# Mutating a nanobody against a Methylocella tundrae cupin

A loop proline, whose ring offers a small, rigid, nonpolar surface, was the landmark of this site on the Cupin 2 conserved barrel domain-containing protein from Methylocella tundrae. All structures and binding effects here were computed, and none was measured.

Target: MSRCVRLYSGTDGQSHVEELEWPVGEKRPVRLVHIEESPPGSALDWHVAPCEQYVVTLLGMLEFTTRDGETFILAPGDVLLADDTTGSGHRWRLIDASPWRRMYVEFVRS

Starting nanobody: QVQLVESGGGLVQPGRSLRLSCAASGYEISYYAMAWYRQAPGKQRELVASIGRDGSTNYADSVKGRFTISRDNGKNTVYLQMNSLKPEDTAVYYCNVQGRDYWGQGTQVTVSS

Folding the sequences together gives this model.
Amino acid sequence: MSRCVRLYSGTDGQSHVEELEWPVGEKRPVRLVHIEESPPGSALDWHVAPCEQYVVTLLGMLEFTTRDGETFILAPGDVLLADDTTGSGHRWRLIDASPWRRMYVEFVRS
Amino acid sequence: QVQLVESGGGLVQPGRSLRLSCAASGYEISYYAMAWYRQAPGKQRELVASIGRDGSTNYADSVKGRFTISRDNGKNTVYLQMNSLKPEDTAVYYCNVQGRDYWGQGTQVTVSS
């Protein structure tokens, strides 16, 4: 079953992970939507979310890791709300042989 | 389309300073957290410094106190002031919109006596 997961910055300055209920019917103003693709074997060292956004995985299996050692997997159909815009951040790596194709949905800053 | 152009690298002696610049086009950097990464030969690219939309900063332990990241949203430019340079700082330096898998050519910094 598809997952909806949130990354956020805790009061400890660290990124944390929580499972979300699917926000069925929720409407939010969006600034920008774009699709990106990274080649097989791609990874990105420690970073924060550049802005509050959904990251919708369309192809590929991604492992995400926070500085405190939490890990989670995103697969096609999973949605990440990336909201850890400050602090220790996270990193990711592709763990299958596919490219990572994803849609970014950038929200208007509140 | 989107371009990130790094400049300001060079060959310098240990203890000297360099200031790197990253000119962005096709982006408005005011919307994003920005960062500098570096990659030494045979090593993976690593985070050096990041700066949030609110100006908050974070640094790798190896550069803390020596490097300063800053941004000028009006010029759509990010900077890295590198003081007290050491040979282990030798690398190609890249700027990045945080979380995006998009990289320019980078700028080479070489610290050698």
């Amino acid at each position: 079953m598809s997952r909806c997961v949130r990354l956020y910055s805790g009061t400890d300055g660290q990124s944390h992970v929580e499972e979300l209920e699917w926000p069925v019917g929720e409407k939010r103003p969006v600034r920008l939507v774009h699709i990106e693709e990274s080649p097989p074997g791609s990874a990105l060292d420690w970073h924060v979310a550049p802005c509050e956004q959904y990251v919708v995985t369309l192809l590929g299996m991604l492992e995400f890791t926070t500085r405190d050692g939490e890990t989670f997997i995103l697969a096609p159909g999973d949605v990440l709300l990336a909201d850890d815009t400050t602090g220790s951040g996270h990193r990711w790596r592709l763990i299958d042989a596919s490219p990572w194709r994803r849609m970014y949905v950038e929200f208007v800053r509140s | 389309q989107v371009q990130l152009v790094e400049s300001g690298g060079g060959l310098v002696q240990p203890g000297r300073s360099l200031r790197l610049s990253c000119a962005a086009s096709g982006y408005e950097i005011s919307y994003y957290a920005m960062a500098w990464y570096r990659q030494a030969p045979g090593k993976q690219r690593e985070l050096v410094a990041s700066i949030g939309r609110d100006g908050s900063t974070n640094y790798a332990d190896s550069v803390k106190g020596r490097f300063t990241i800053s941004r000028d949203n009006g010029k759509n430019t990010v900077y890295l002031q590198m003081n007290s340079l050491k040979p282990e700082d030798t690398a190609v330096y890249y700027c990045n919109v945080q979380g995006r898998d998009y990289w320019g050519q980078g700028t080479q910094v070489t610290v050698s006596s």

Numbering runs sequentially along each chain, without an antibody scheme. That proline is target P50. Mutations always refer to the binder, and each candidate was built on and compared with the reference, the best design up to that point.

## V97I+Q98L

In CDR3, V97 grazed target P50, while Q98 lay against target H47, V48 and P50 and hydrogen-bonded to the V48 backbone. Following V97I+Q98L, the complex was predicted to be far less stable, and the candidate was dropped.

No reliable pose emerged. Leucine cannot make that side-chain hydrogen bond, and both new residues may have crowded the loop.

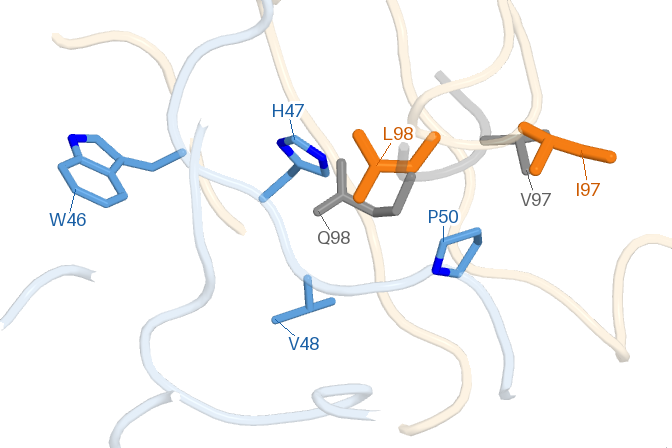
Q98L and V97I beside target H47, V48 and P50, with old side chains gray, new ones orange and target residues blue. These views use one predicted model apiece and draw its polar contacts as dashes; the text counts only contacts that most of the models share.

## Y32T+S56W+Q98G

Y32 in CDR1 hydrogen-bonded to target R31 and E106 and rested on P50, C51 and E106. S56 in CDR2 skimmed target T86, and Q98 held the P50 loop. The trio appeared highly detrimental to predicted binding and was discarded.

Its placement was uncertain. Threonine lacks tyrosine's reach and ring, a plausible cost, though the other mutations could also have contributed.

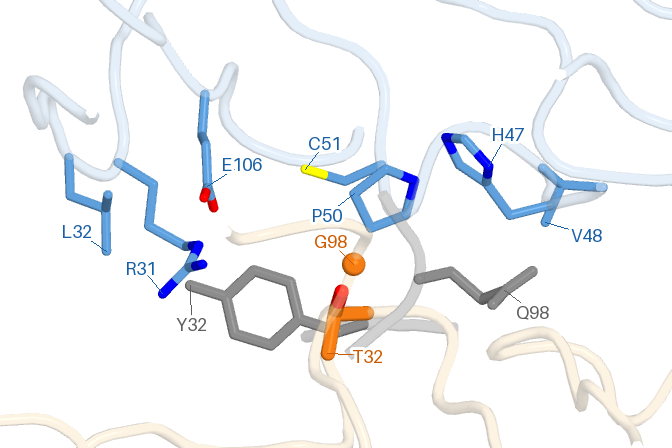
Y32T and Q98G near target R31, V48, P50 and E106.

## R53T+R100N+D101S

R53 in CDR2 leaned on target C51 and the like-charged R109. In CDR3, R100 touched target H34 and Y104, hydrogen-bonded to Q53 and formed a salt bridge with E106, while D101 hydrogen-bonded to target S38. The expected effect on affinity was strongly detrimental, so the reference stayed.

No dependable complex was found. Asparagine probably could not stand in for the long, charged R100.

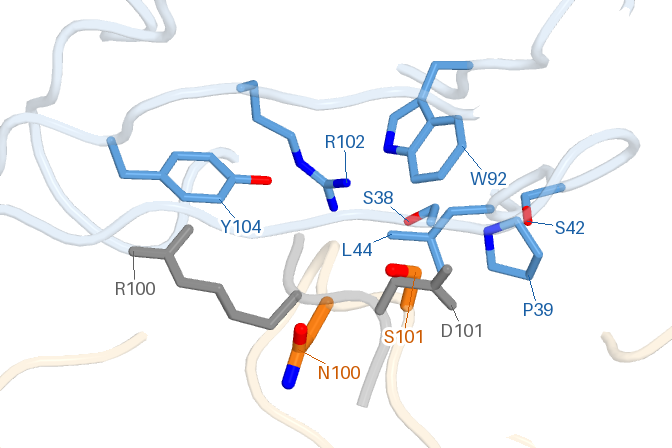
R100N and D101S laid onto the reference pose near target S38, R102 and Y104.

## Y31R+D54N+G99T

Y31 in CDR1 rested on target R31, and D54 in CDR2 brushed target T86. G99 in CDR3 lay loosely among target L44, H47, V48, W92 and Y104. With these mutations, the binder was predicted to hold the target far less firmly, and none was kept.

The pose was unresolved. Arginine may have repelled target R31, or threonine may have lacked room.

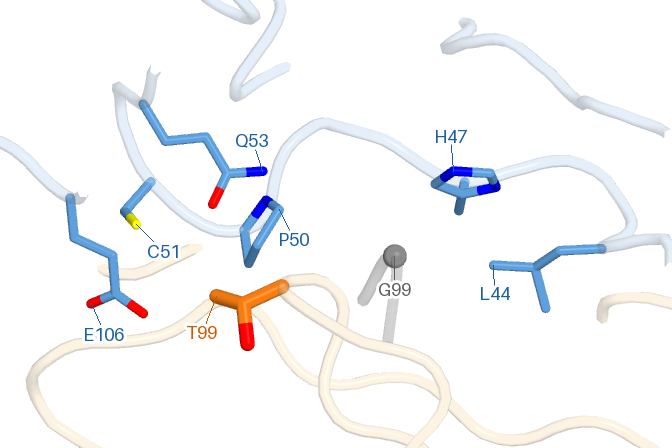
G99T laid onto the reference pose near target L44, H47 and Q53.

## R100G+D101V

R100 reached target H34, Q53, Y104 and E106, and D101 bonded to target S38. Per the calculations, R100G+D101V appeared to compromise binding severely, and it was set aside.

No convincing arrangement remained, perhaps because neither new side chain can supply a charge or a hydrogen bond.

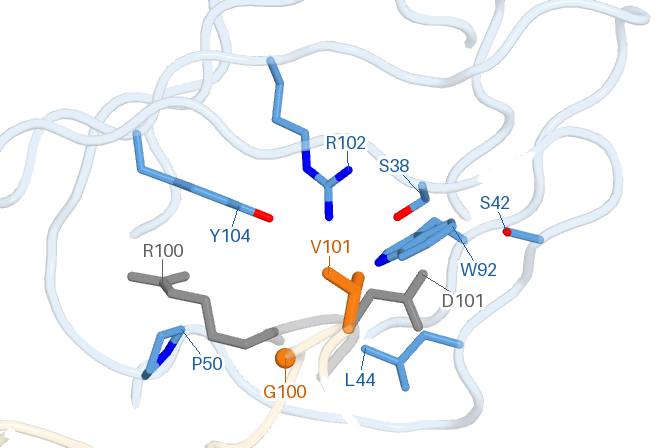
R100G and D101V laid onto the reference pose near target S38, R102 and Y104.

## Y32V+R53Q

Y32 spanned target R31, P50, C51 and E106, while R53 met target C51 and R109. Following Y32V+R53Q, the modelled complex was much less stable, leaving the reference unchanged.

The binder could not be placed reliably. Glutamine removed a like-charge pairing, but any relief was presumably outweighed by lost contacts.

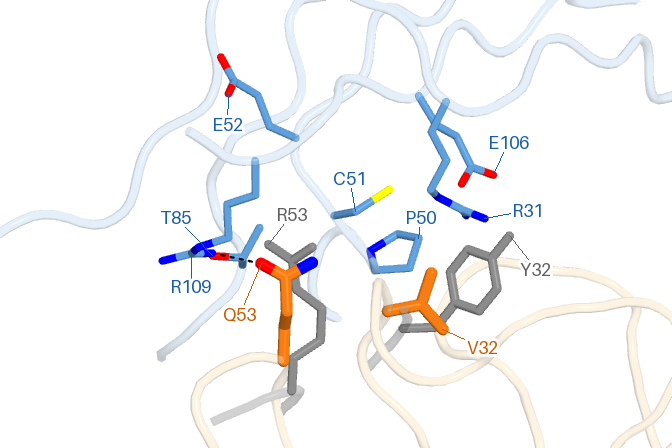
Y32V and R53Q near target R31, C51, E106 and R109.

## R53S+R100N+D101E

R53 lay against target C51 and R109, R100 paired with target E106, and D101 bonded to target S38. The combination appeared very detrimental to computed binding and was rejected.

It gave no trustworthy pose. Keeping an acid at 101 was not enough, which cast suspicion on R100N without isolating it.

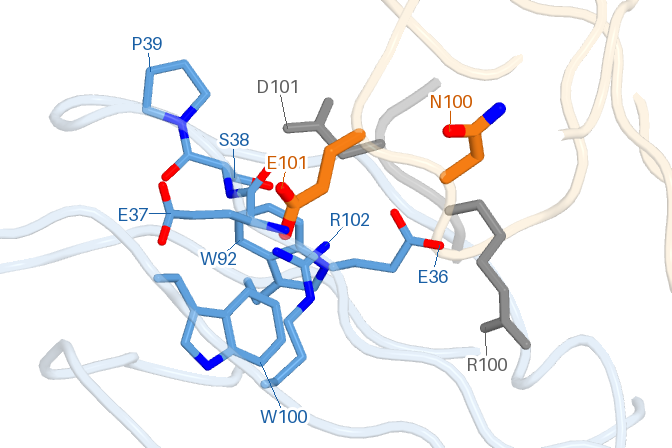
R100N and D101E laid onto the reference pose near target E36, S38 and R102.

## Y31E+R53T+Q98A

Y31 rested on target R31, R53 on target C51 and R109, and Q98 on target H47, V48 and P50, with a hydrogen bond to the V48 backbone. The expected effect on affinity was beneficial, and this candidate became the reference.

E31 kept the packing and added salt bridges to target R31 and R109. T53 made no lasting contact. A98 sat against target V48 and P50, and V97 settled onto P50. D101 gained a salt bridge to target R102, while R100 let go of target H34, Q53 and Y104. Better charge matching was a likely reason, though the mutations were not separated.

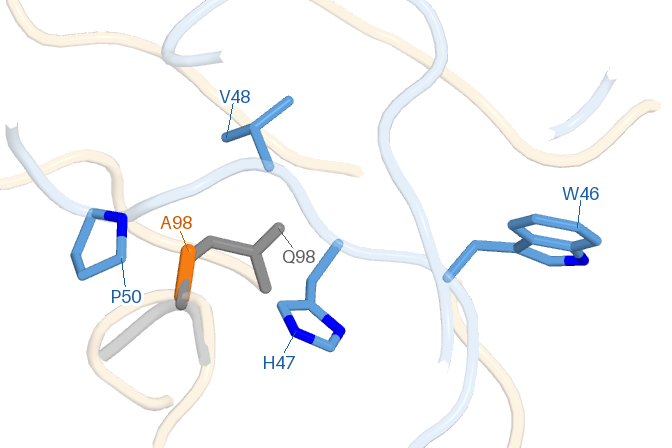
Q98A beside target H47, V48 and P50.

## G99S+R100V

G99 lightly touched target L44, H47, V48, W92 and Y104, and in this reference R100 only grazed L44. With G99S+R100V, the binder was predicted to grip far less firmly, so the pair was dropped.

No credible pose resulted, and such light contacts do not explain why. CDR3 may have needed glycine's backbone freedom.

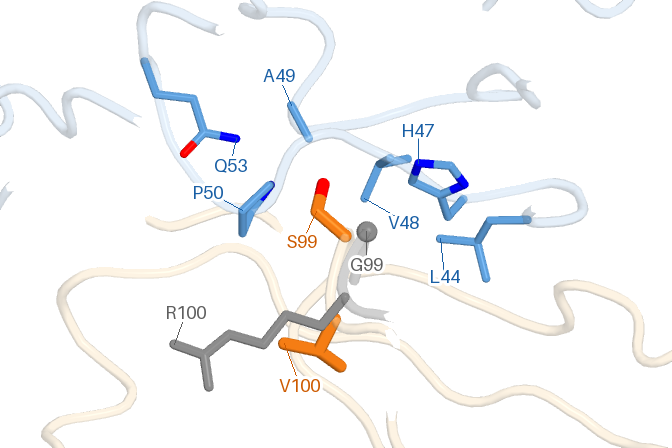
G99S and R100V near target L44, H47 and P50.

## A33I+D101I

A33 in CDR1 sat against target P50, with a hydrogen bond between their backbones. D101 bonded to target S38, touched W92 and paired with R102. The modelling suggested that A33I+D101I compromised binding badly, and it went no further.

The docking was uncertain. Isoleucine could have forced the backbones apart at 33, and it offered no polar group at 101.

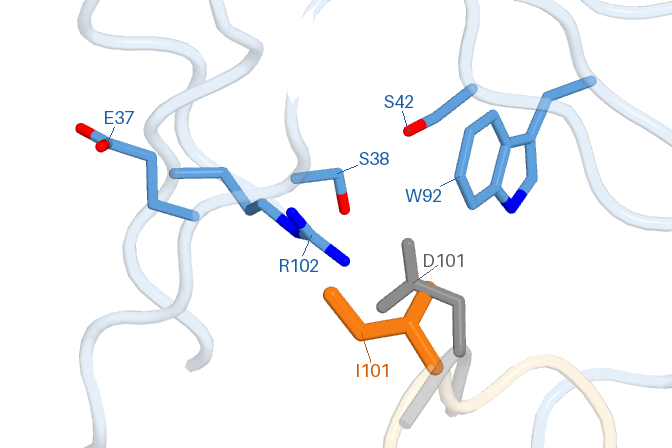
D101I laid onto the reference pose near target S38, W92 and R102.

## Y32F+G52P+R100K

Y32 hydrogen-bonded to target R31 and E106 and covered P50 and C51. G52 in CDR2 skimmed target T85, and R100 skimmed target L44. Following these mutations, the complex was predicted to be far less stable, and the reference stood.

No clear binding mode emerged. Phenylalanine lacks the hydrogen-bonding hydroxyl, but proline might equally have distorted CDR2.

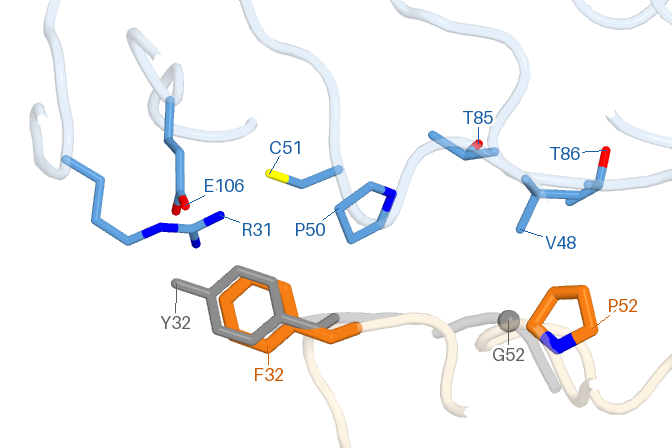
Y32F and G52P near target R31, T85 and E106.

## T53R+D54N

T53 had no persistent target contact, and D54 brushed target T86. T53R+D54N appeared beneficial to predicted binding and became the reference.

The restored R53 lay against target C51 and R109 despite the like charge, while N54 still only brushed T86. R100 regained target H34, Q53 and Y104, and D101 lost its salt bridge to target R102. Recovered packing may explain the gain, with nearby E31 perhaps offsetting the repulsion. The share due to N54 was unknown.

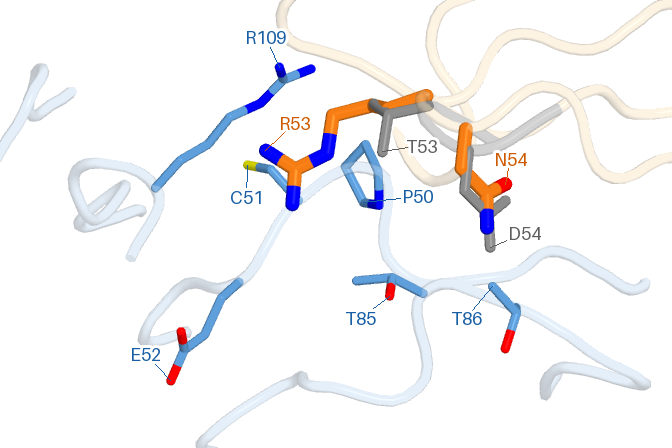
T53R and D54N near target C51, T86 and R109.

## Y32F+G99H+R100K

Y32 and R100 both engaged target E106, with Y32 also bonding to target R31 and R100 to target Q53. G99 lay loosely by target H47 and its neighbors. The expected effect on affinity was sharply detrimental, and the candidate was discarded.

Its pose was unreliable. Histidine may have been too bulky, and lysine retains arginine's charge without its flat hydrogen-bonding group.

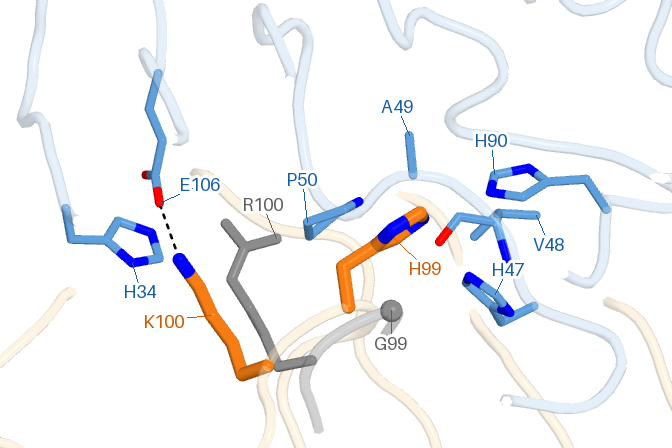
R100K and G99H near target H34, H47 and E106.

## E31Y+A98Q+D101S

E31 formed a salt bridge with target R31, A98 touched target P50, and D101 bonded to target S38 and lay against W92. With these mutations, the modelled binder held the target less firmly, so the reference was retained.

Y31 touched target R31 without a salt bridge. Q98 met target H47 and P50 and regained its bond to the V48 backbone, while V97 left P50. S101 hydrogen-bonded to target E36, R100 touched E36, and the G99 backbone bonded to target R102 and Y104. These additions apparently did not repay the losses, a caution against judging by hydrogen bonds alone.

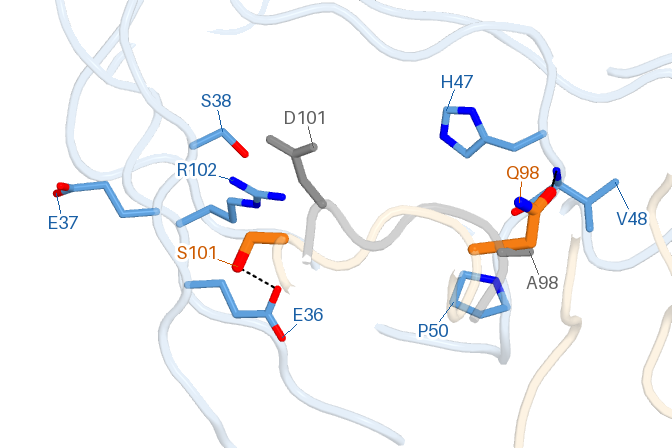
D101S and A98Q near target E36, S38, V48 and P50.

## R53T+A98L

R53 lay against target C51 and R109, and A98 against target P50. Per the calculations, R53T+A98L appeared to compromise binding severely, and it was not kept.

No well-defined complex emerged. Since T53 had been tolerated in an earlier reference, leucine crowding the P50 loop was the likelier cause.

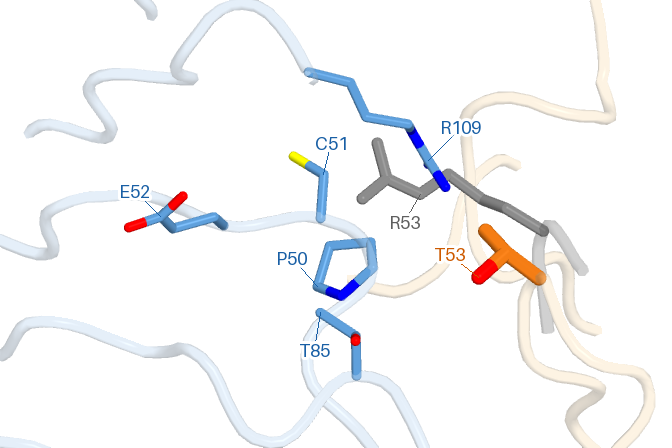
R53T near target C51 and R109.

## Y32W+R53T+N54Q

Y32 spanned target R31, P50, C51 and E106, R53 met target C51 and R109, and N54 grazed target T86. Following these mutations, the computed complex was much less stable, and the candidate was dropped.

The binder found no dependable position. Tryptophan is aromatic but larger, and probably could not reproduce tyrosine's hydrogen bonds.

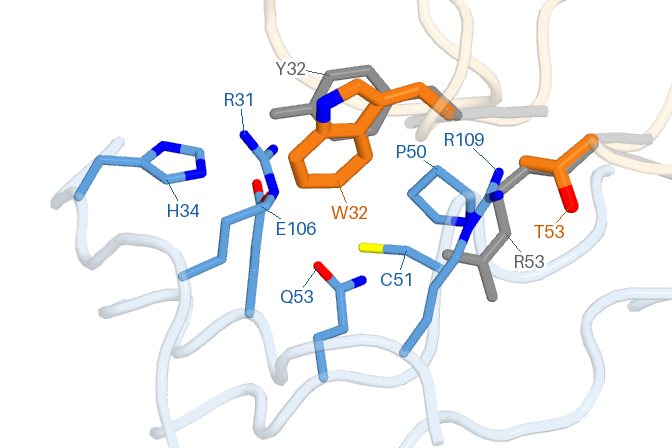
Y32W and R53T laid onto the reference pose near target R31, P50, E106 and R109.

## A33F+S56Q+R100I

A33 sat against target P50, S56 skimmed target T86, and R100 engaged target H34, Q53, Y104 and E106. The set appeared strongly detrimental to predicted binding and was rejected.

No reliable pose was obtained. Phenylalanine may have clashed with P50, and isoleucine cannot pair with E106.

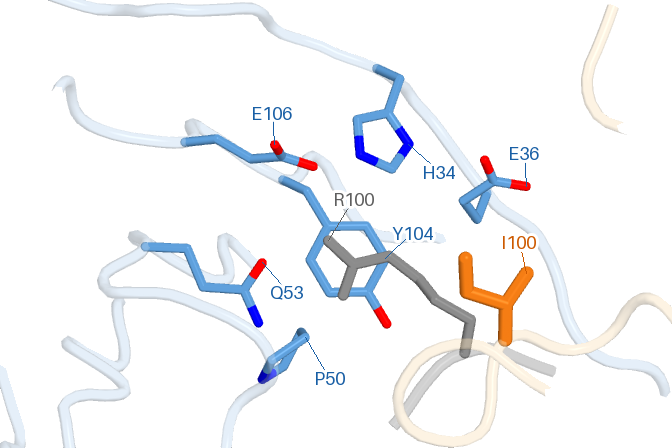
R100I laid onto the reference pose near target H34, Q53, Y104 and E106.

## What the predictions favor at this site

The best design came from the T53R+D54N candidate and differed from the start by Y31E+D54N+Q98A. It was predicted to bind better than the start, with moderate confidence in its interface.

Final nanobody: QVQLVESGGGLVQPGRSLRLSCAASGYEISEYAMAWYRQAPGKQRELVASIGRNGSTNYADSVKGRFTISRDNGKNTVYLQMNSLKPEDTAVYYCNVAGRDYWGQGTQVTVSS

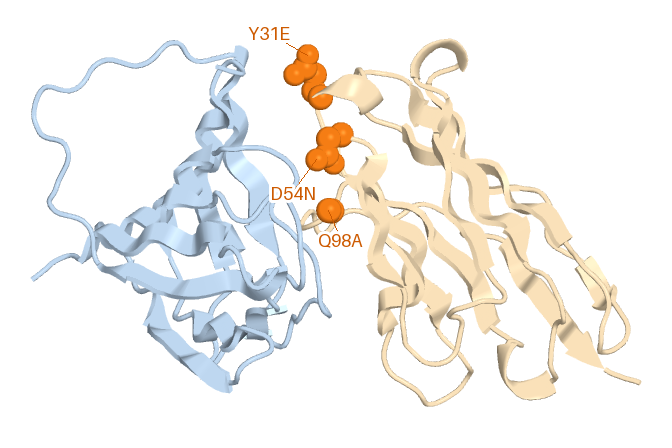
The final complex, with the target pale blue, the binder pale orange and side chains that differ from the start as orange spheres.

Mutations always came in groups, so preferences at single positions remain inferences. The predictions favor a close fit around target P50, from binder Y32, A33, V97 and A98. They favor an acid at binder 31 facing target R31, tyrosine at 32 bonding to target R31 and E106, and arginine at 100 reaching target Q53 and E106. Binder D101 supplied a polar partner for target S38. R53 appeared useful against target C51, though not indispensable.

Binder framework residues Y37, L47 and W103 covered target L44 to W46, and binder N58 bonded to the target G87 backbone, but none was varied.

The predictions argue against bulk at binder 33, leucine at 98, and any tested replacement of Y32, G99 or R100, even a conservative one. Every candidate carrying such a mutation was predicted to bind far worse.